Interviewer: The target is a peptidase C39-like domain-containing protein from Actinomycetes.

Target sequence: MASIRESWRYLTLSTLLSPLAPPTRAGDLARRLATDVLPERLAGRLPDTAHAASAHDARALGGTPARIGGARAVQRDATTCGSAALVHLAALGDPELVRWIEDGTAPASPRPEVPDVAGRVDLVASGMELTDPDRRFDAAQRVVKSATSRRAIGPVGWPEGLGTPPWTAARQARFPGVSYRVAPVDDRTARGAAVLAAVHAATTAGIPVPLYTSGDLGRGLRFAVPRHVVLALPQGTDDDAASGRSARPGAPSLTIYEPSRGLTHVVALADLLARTSPLKALGSWSHVVAALLPRPAA

Starting minibinder: DDDDFFKKLKDALKDDEAELEDAEDYEYFLEELAFMILMLGPILSPDEYDFLIDFFEKIVEKYLDVVDDDDDDDDDDR

Backbone model:
């Protein structure tokens, strides 16, 4: 805290939050997920056998194309990685959203990601086409981008040219039975590692988790800026089919959807904790700097 | 870079500060404020950045008072 006044460019999440809230917010959320808040069924299986598919095999293949209702799940532009991840997250828990993306069939009830239902007629009227799955996925991203930019700080909107703020992404994140909460990550610390372990537990329980990625946190604040958003996918999806070897014993892993290229990658959890170099799974960034951790809906 | 943006931001932060009650409220607000400083920092002027840092430090002091009231601040139970 003493250095905040002197050099704002060298702040890190660990430095900024560490002396304020012992235990740290990250440690509290990880502990609550593992023991107190996330039910046993949501925490899922332990990583002793279920993660036999190796990150090596997925890395060698360069990732697997991600699809939602036939759409290539690619972010619309450089500012919509968070929006793409949130649409994907919602689709994983909502077959009617997938159907709307696939063929345009309206959901039985309004969805926040579908134009006109979310009160986004002005976005549709601005030339948005809804003629095929790729365009419907793009439109959903535009709706979500607008929703996560409005009222970001009280009544104040967030500049849309910036990436989606973690707290409005957590507000927008939609999956059955859960709500999401921001958990800062400094992967140089045991608390950051505990948050990533909680991410793994959530995905083992079948719950997807958005992750924010950035450069090297040890080099200061500007390298800690959340630069990109990816999505840790539920374990036990058939997206691991590229490996063909899910029965092998192995270290815990995540399957990560990366929206800039529309690919999924399998990554060993240890590789996220020991990174000094970029990963394709993180959008060519090197570190996770925040996770949106699930908890039971109120 | 809109002059109105930062003025509106300051007003909104002061309004949000007035709604803080318990330690958990402060912890959530501090976390959001930390990410706000991180993400807006590259586009803020030095004076605007210093305001956010000073505001953050003020909220820290209030948080610590709330936590200390739970532990050692007495009220002579009446």
């Amino acid at each position: 805290m003493a250095s905040i006044r002197e050099s704002w460019r060298y702040l890190t999440l660990s430095t900024l939050l560490s002396p304020l809230a012992p235990p740290t917010r990250a440690g509290d959320l990880a502990r609550r997920l593992a023991t107190d808040v996330l039910p046993e069924r949501l925490a899922g299986r332990l990583p002793d056998t279920a993660h036999a598919a190796s990150a090596h095999d997925a890395r060698a293949l360069g990732g697997t194309p991600a699809r939602i209702g036939g759409a290539r799940a690619v972010q619309r532009d450089a500012t919509t990685c968070g929006s793409a991840a949130l649409v994907h997250l919602a689709a994983l828990g909502d077959p009617e959203l997938v159907r709307w993306i696939e063929d345009g069939t309206a959901p039985a009830s309004p969805r926040p990601e579908v134009p006109d239902v979310a009160g986004r007629v002005d976005l549709v009227a601005s030339g948005m086409e809804l003629t095929d799955p790729d365009r419907r996925f793009d439109a959903a991203q535009r709706v979500v981008k607008s929703a996560t930019s409005r009222r970001a700080i009280g009544p104040v909107g967030w500049p849309e040219g910036l990436g989606t703020p973690p707290w409005t992404a957590a507000r927008q994140a939609r999956f059955p039975g859960v709500s999401y909460r921001v958990a800062p990550v400094d992967d140089r610390t045991a608390r950051g590692a505990a948050v990533l372990a909680a991410v793994h537990a959530a995905t083992t329980a079948g719950i997807p988790v958005p992750l924010y990625t950035s450069g090297d946190l040890g080099r200061g604040l500007r390298f800690a800026v959340p630069r990109h958003v990816v999505l840790a996918l539920p374990q036990g999806t058939d997206d691991d089919a590229a490996s063909g070897r899910s029965a092998r014993p192995g270290a815990p892993s995540l399957t990560i959807y990366e929206p800039s290229r529309g690919l999924t990658h399998v990554v060993a959890l240890a590789d996220l904790l020991a990174r000094t170099s970029p990963l394709k799974a993180l959008g060519s960034w090197s570190h996770v700097v925040a996770a949106l951790l699930p908890r039971p809906a109120a | 870079d809109d002059d109105d943006f930062f003025k509106k931001l300051k007003d909104a932060l002061k309004d949000d500060e007035a709604e803080l009650e318990d330690a958990e409220d402060y912890e959530y607000f501090l976390e959001e404020l930390a990410f706000m400083i991180l993400m807006l920092g590259p586009i803020l002027s030095p004076d605007e950045y210093d305001f956010l840092i000073d505001f953050f430090e003020k909220i820290v002091e209030k948080y610590l008072d709330v936590v200390d009231d739970d532990d050692d601040d007495d009220d002579d139970d009446r």

Designer: Every structure and outcome here is a computed prediction, and none comes from an assay.

Interviewer: Evaluate Phe5Asn: is it predicted to give a better binder, a worse binder, or an equivalent one?

Designer: A far worse binder, by prediction. Phe5, in the binder's first helix, rests against Val156 and Pro159 in a target loop. With asparagine there, the binder has no convincing placement on the target. A small polar amide is probably a poor substitute for a broad ring against two nonpolar residues. The starting design stays.

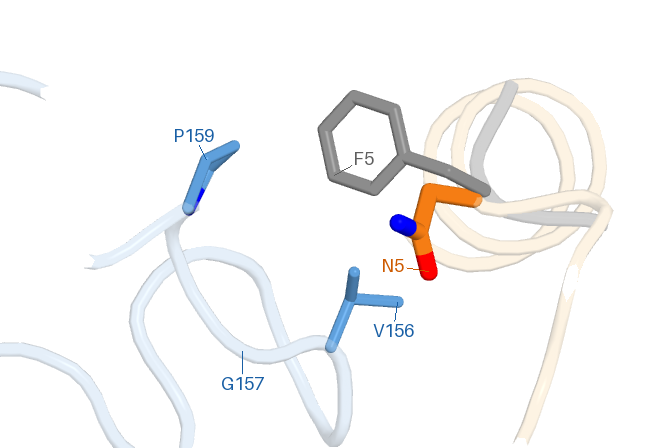
Phe5Asn by target Val156, Gly157 and Pro159, with the old side chain in gray, the new one in orange and target residues in blue. Dashes in these pictures mark polar contacts in a single prediction; the text follows the consensus of the predictions, so the two can differ.

Interviewer: Will Phe56Tyr let the binder engage the target more strongly?

Designer: Yes, more strongly, according to the prediction. Phe56, in the third helix, lies against the target's Ile4 and Leu16. Tyrosine adds a hydroxyl to the ring, and the binder shifts position, but the new side chain makes no consistent contact with the target. The contacts therefore don't explain the gain. This becomes the best design so far.

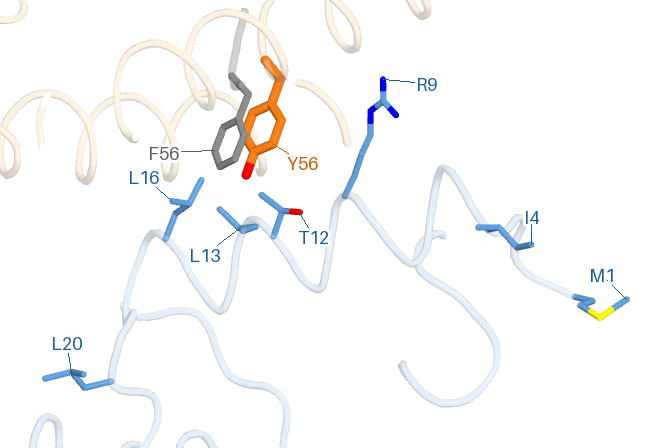
Phe56Tyr, with target residues including Ile4, Leu13, Leu16 and Leu20.

Interviewer: With Ala12Met, is binding tightened or loosened?

Designer: Greatly loosened, by the look of the model. Ala12, in the first helix, sits against the target's Ile153, and with methionine no reliable complex emerges. Both side chains are nonpolar, so size is the likely problem: a methyl group may be all that fits where the helix meets this loop. Alanine stays.

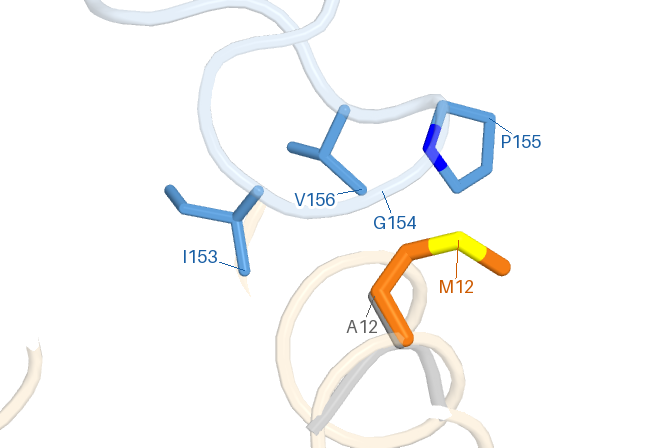
Ala12Met beside target Ile153, Gly154, Pro155 and Val156.

Interviewer: How do Leu9Gln and Ile43Gln together compare with the best design so far?

Designer: They give a far worse predicted binder. Leu9, in the first helix, touches the target's Ile153, while Ile43, in the loop after the second helix, touches the target's Leu162. With both swaps, the binder's position becomes uncertain. Putting polar amides into two greasy contacts plausibly costs packing, but this step can't apportion the blame. Neither swap is kept.

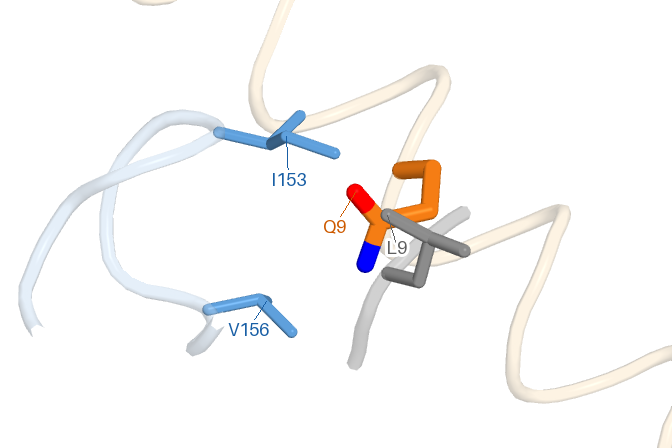
Leu9Gln, one swap of the pair, near target Ile153 and Val156.

Interviewer: Will Ile43Leu on its own make the binder engage more strongly?

Designer: No, it is predicted to engage much less strongly. Leucine still lies against the target's Leu162, just as isoleucine does, so the contacts offer no explanation. The two are isomers, with isoleucine branching closer to the backbone, and that shape may matter to this binder loop. Ile43 stays.

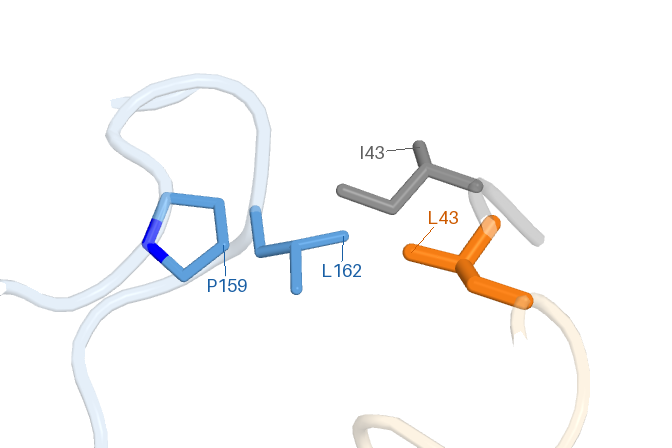
Ile43Leu next to target Pro159 and Leu162.

Interviewer: Does Glu31Arg tighten or loosen binding?

Designer: It loosens predicted binding drastically. Glu31, in the second helix, packs against Val182 and Pro184 on a target strand, and the arginine variant finds no dependable position. In the starting design, this glutamate also forms a salt bridge with the target's Arg181. Reversing the charge may put two positive groups close together, and the extra bulk could hurt too. Glutamate stays.

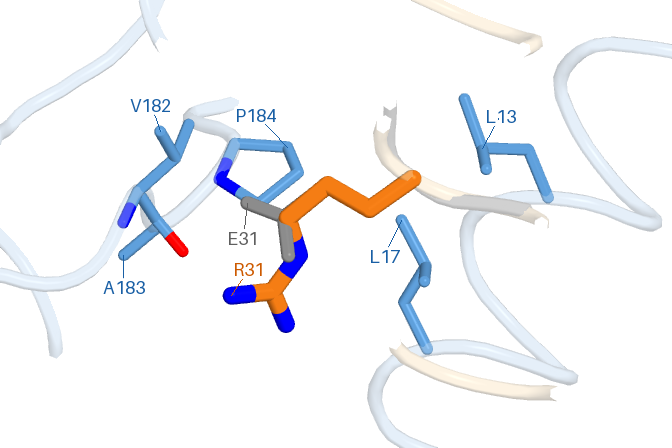
Glu31Arg, with target Leu13, Leu17, Val182, Ala183 and Pro184.

Interviewer: Evaluate Glu32Ala: better, worse or equivalent?

Designer: Far worse, the prediction says. Glu32, also in the second helix, leans on the target's Trp167. With alanine, the complex can't be modelled with confidence. Although glutamate ends in a charge, its carbon stem can cover part of an aromatic ring, and alanine is probably too short for that. The swap is dropped.

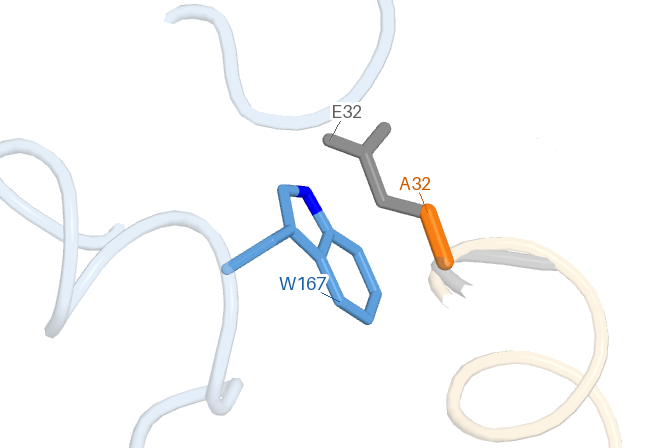
Glu32Ala beside target Trp167.

Interviewer: Will Asp16Leu strengthen the binder's hold?

Designer: Yes, a stronger hold is predicted. The binder's Asp16, in the first helix, only grazes the target's Ile153 and Gly154. Leucine packs against both, and the binder adjusts its position. A nonpolar side chain likely suits this surface better than a carboxylate, and it extends the patch that binder residues 9, 12 and 13 make around Ile153. The best design so far now carries Phe56Tyr and Asp16Leu.

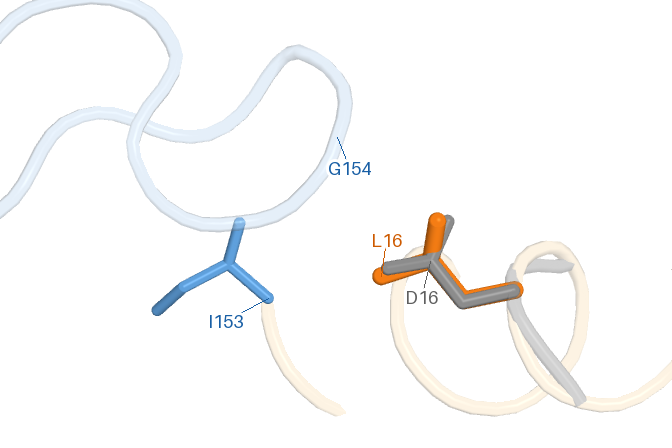
Asp16Leu by target Ile153 and Gly154.

Interviewer: With Met39Tyr, is the complex tighter or looser?

Designer: Looser, as modelled. Met39, in the second helix, nestles among the target's Trp158, Gly163, Pro165 and Pro226. Tyrosine keeps Trp158 but trades the others for Pro166 and Arg227. The binder moves, its Leu16 loses the target's Gly154, and its Leu40 loses the target's Pro159. I infer that flexible methionine follows the shape of this pocket, while a rigid ring displaces neighbouring contacts. Met39 stays.

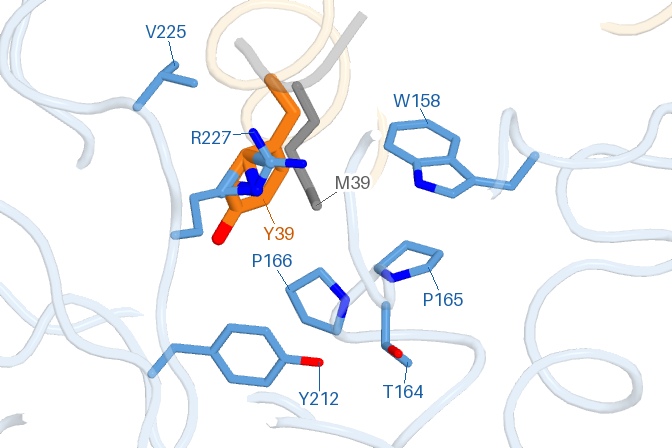
Met39Tyr among target residues including Trp158, Pro165, Pro166 and Arg227.

Interviewer: Is Phe5Ile a better binder, a worse one, or equivalent?

Designer: A far worse one in the prediction. In place of the phenylalanine's contacts with target Val156 and Pro159, there is no trustworthy binding arrangement at all. Isoleucine is hydrophobic yet fares badly, as asparagine does, which suggests that the ring's reach or flat face matters. Phe5 stays.

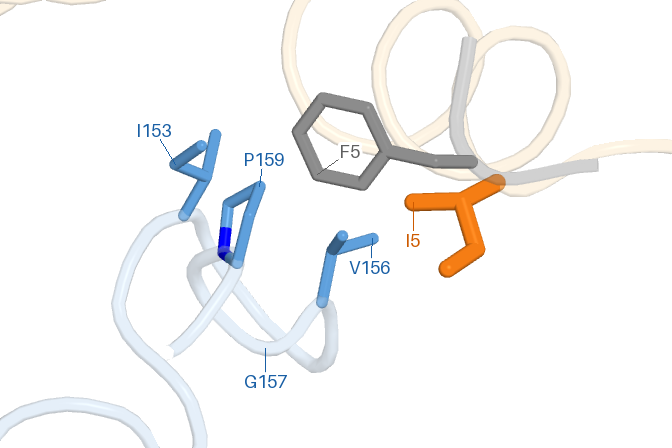
Phe5Ile near target Ile153, Val156, Gly157 and Pro159.

Interviewer: Will Phe5Trp combined with Met39Tyr engage the target more strongly?

Designer: No, the model has it engaging much less strongly. Tryptophan keeps the contacts with target Val156 and Pro159 and adds a hydrogen bond to the backbone of Gly157. Tyr39 holds on to the target's Trp158 and Pro226 but exchanges Gly163 and Pro165 for Pro166 and Val225.

The binder shifts, so that its Glu27 forms a salt bridge with target Arg25, its Leu30 meets target Leu20, and its Ala34 meets target Leu16. Its Leu40 again loses Pro159. New contacts evidently don't guarantee a better design. Met39Tyr is unfavorable alone, but tryptophan never appears alone, so its share is uncertain. Both swaps are dropped.

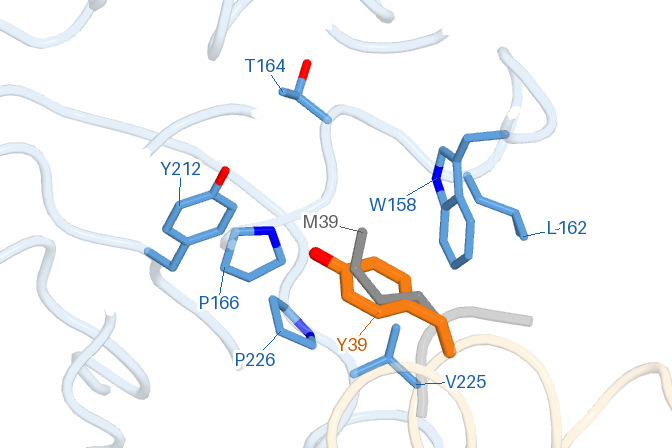
Met39Tyr, one swap of the pair, with target residues including Trp158, Pro166, Val225 and Pro226.

Interviewer: With Glu32Met and Tyr49Met together, is binding tightened or loosened?

Designer: Tightened, going by the prediction. Met32 lies against the target's Trp167 as glutamate did, offering length without a charge, which fits the idea that alanine is too short. In the third helix, Tyr49 only brushes the target's Leu221, whereas Met49 packs against the target's Trp8. Methionine's flexible, sulfur-containing chain often sits well on aromatic rings.

The binder also repositions, gaining a salt bridge from its Glu24 to target Arg295, and contacts from its Leu30 to target Leu20 and its Ala34 to target Leu17. Neither swap can be credited separately, and both join the best design so far.

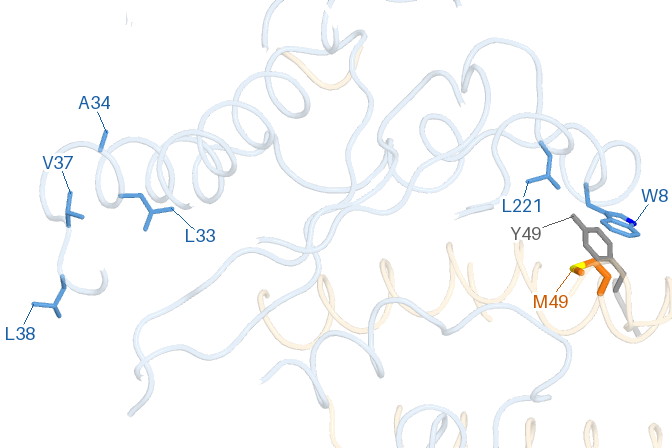
Tyr49Met, one swap of the pair, with target residues including Trp8 and Leu221.

Interviewer: Evaluate Asp54Glu: better, worse or equivalent?

Designer: About equivalent in predicted binding. At this third-helix position, neither aspartate nor the longer glutamate keeps a stable contact with the target, and the charge is unchanged. The salt bridge between binder Glu24 and target Arg295 disappears with little apparent cost, so it may be dispensable. Asp54 stays.

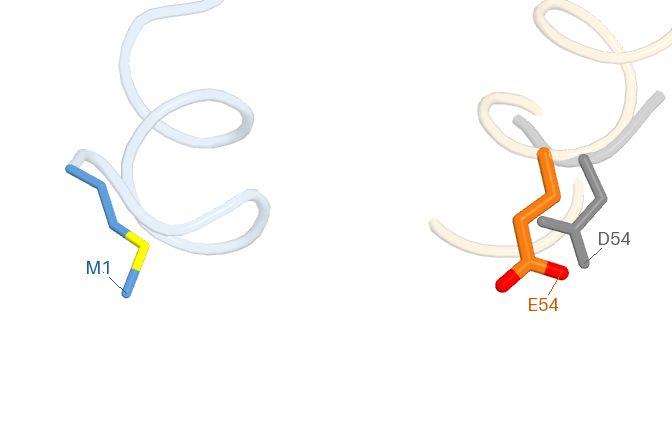
Asp54Glu, shown with target Met1.

Interviewer: Will Ile53Leu let the binder engage more strongly?

Designer: No, about as strongly, in the model. Ile53, in the third helix, touches the target's Ile4 and Trp8, while leucine makes no lasting contact. That loss hardly registers, suggesting that this spot contributes little, in contrast to position 43, where the same exchange is costly. The best design so far keeps isoleucine.

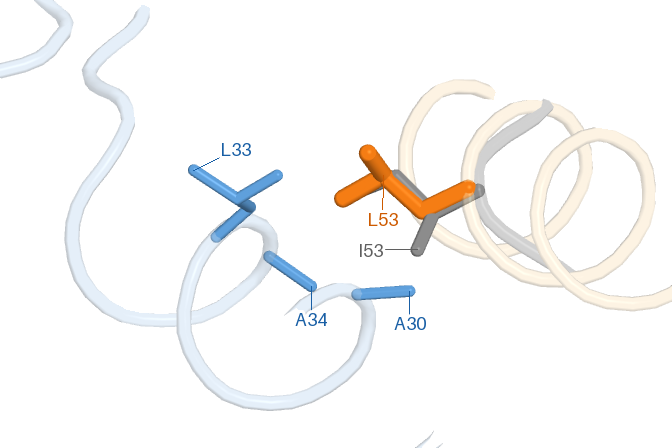
Ile53Leu, with target Ala30, Leu33 and Ala34.

Interviewer: With Phe5Leu, is binding tightened or loosened?

Designer: Sharply loosened, by the look of the prediction. Phenylalanine covers the target's Val156 and Pro159, but leucine just skims Val156 and misses Pro159. As with asparagine and isoleucine, a smaller side chain seems unable to do the ring's job. The swap is dropped.

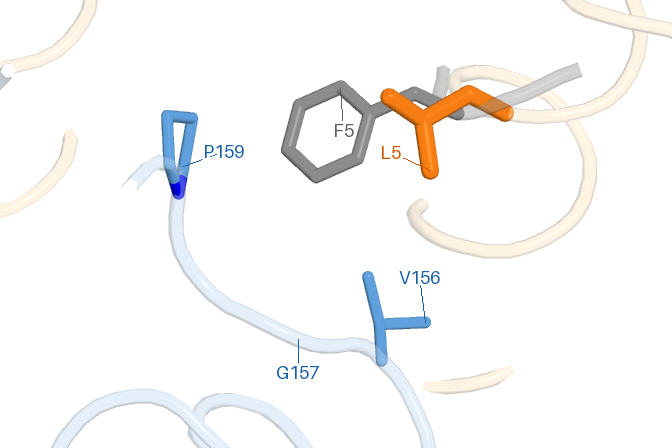
Phe5Leu beside target Val156, Gly157 and Pro159.

Interviewer: Which design is the best overall?

Designer: The one carrying Asp16Leu, Glu32Met, Tyr49Met and Phe56Tyr. It is predicted to bind far better than the starting design, with a confidently modelled interface. In this complex, Tyr56 packs against the target's Leu16 and hydrogen-bonds to its backbone, a contact not seen when the swap first appears.

Final sequence: DDDDFFKKLKDALKDLEAELEDAEDYEYFLEMLAFMILMLGPILSPDEMDFLIDFYEKIVEKYLDVVDDDDDDDDDDR

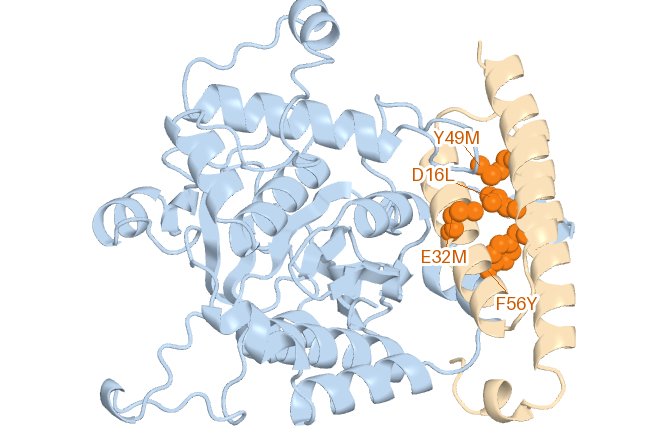
The whole final complex, with the target in pale blue, the binder in pale orange and side chains that differ from the start as orange spheres.

Interviewer: What does this target want from a binder?

Designer: The predictions favor a broad hydrophobic interface with closely fitted side chains. On the binder's first helix, they favor phenylalanine at 5 against target Val156 and Pro159, and leucines at 9, 13 and 16 with a small alanine at 12 around target Ile153.

On the second helix, binder Phe35 reaches across target Leu13, Pro166, Trp167, Val182, Pro184, Pro226 and Ala290. It looks central, though no step tests it, nor its nonpolar neighbours Met36, Leu38 and Leu40. The predictions favor glutamate at 31 near target Arg181, a long side chain at 32 against target Trp167, flexible methionine at 39 by target Trp158, and isoleucine at 43 in the following loop.

On the third helix, they favor tyrosine at 56 and, as part of the pair with Met32, methionine at 49 against target Trp8. Positions 53 and 54 tolerate conservative swaps.

They disfavor smaller side chains at 5 and 32, bulk at 12, arginine at 31, tyrosine at 39, glutamines at 9 and 43 together, and even leucine at 43. At these positions, shape appears to matter as much as hydrophobicity.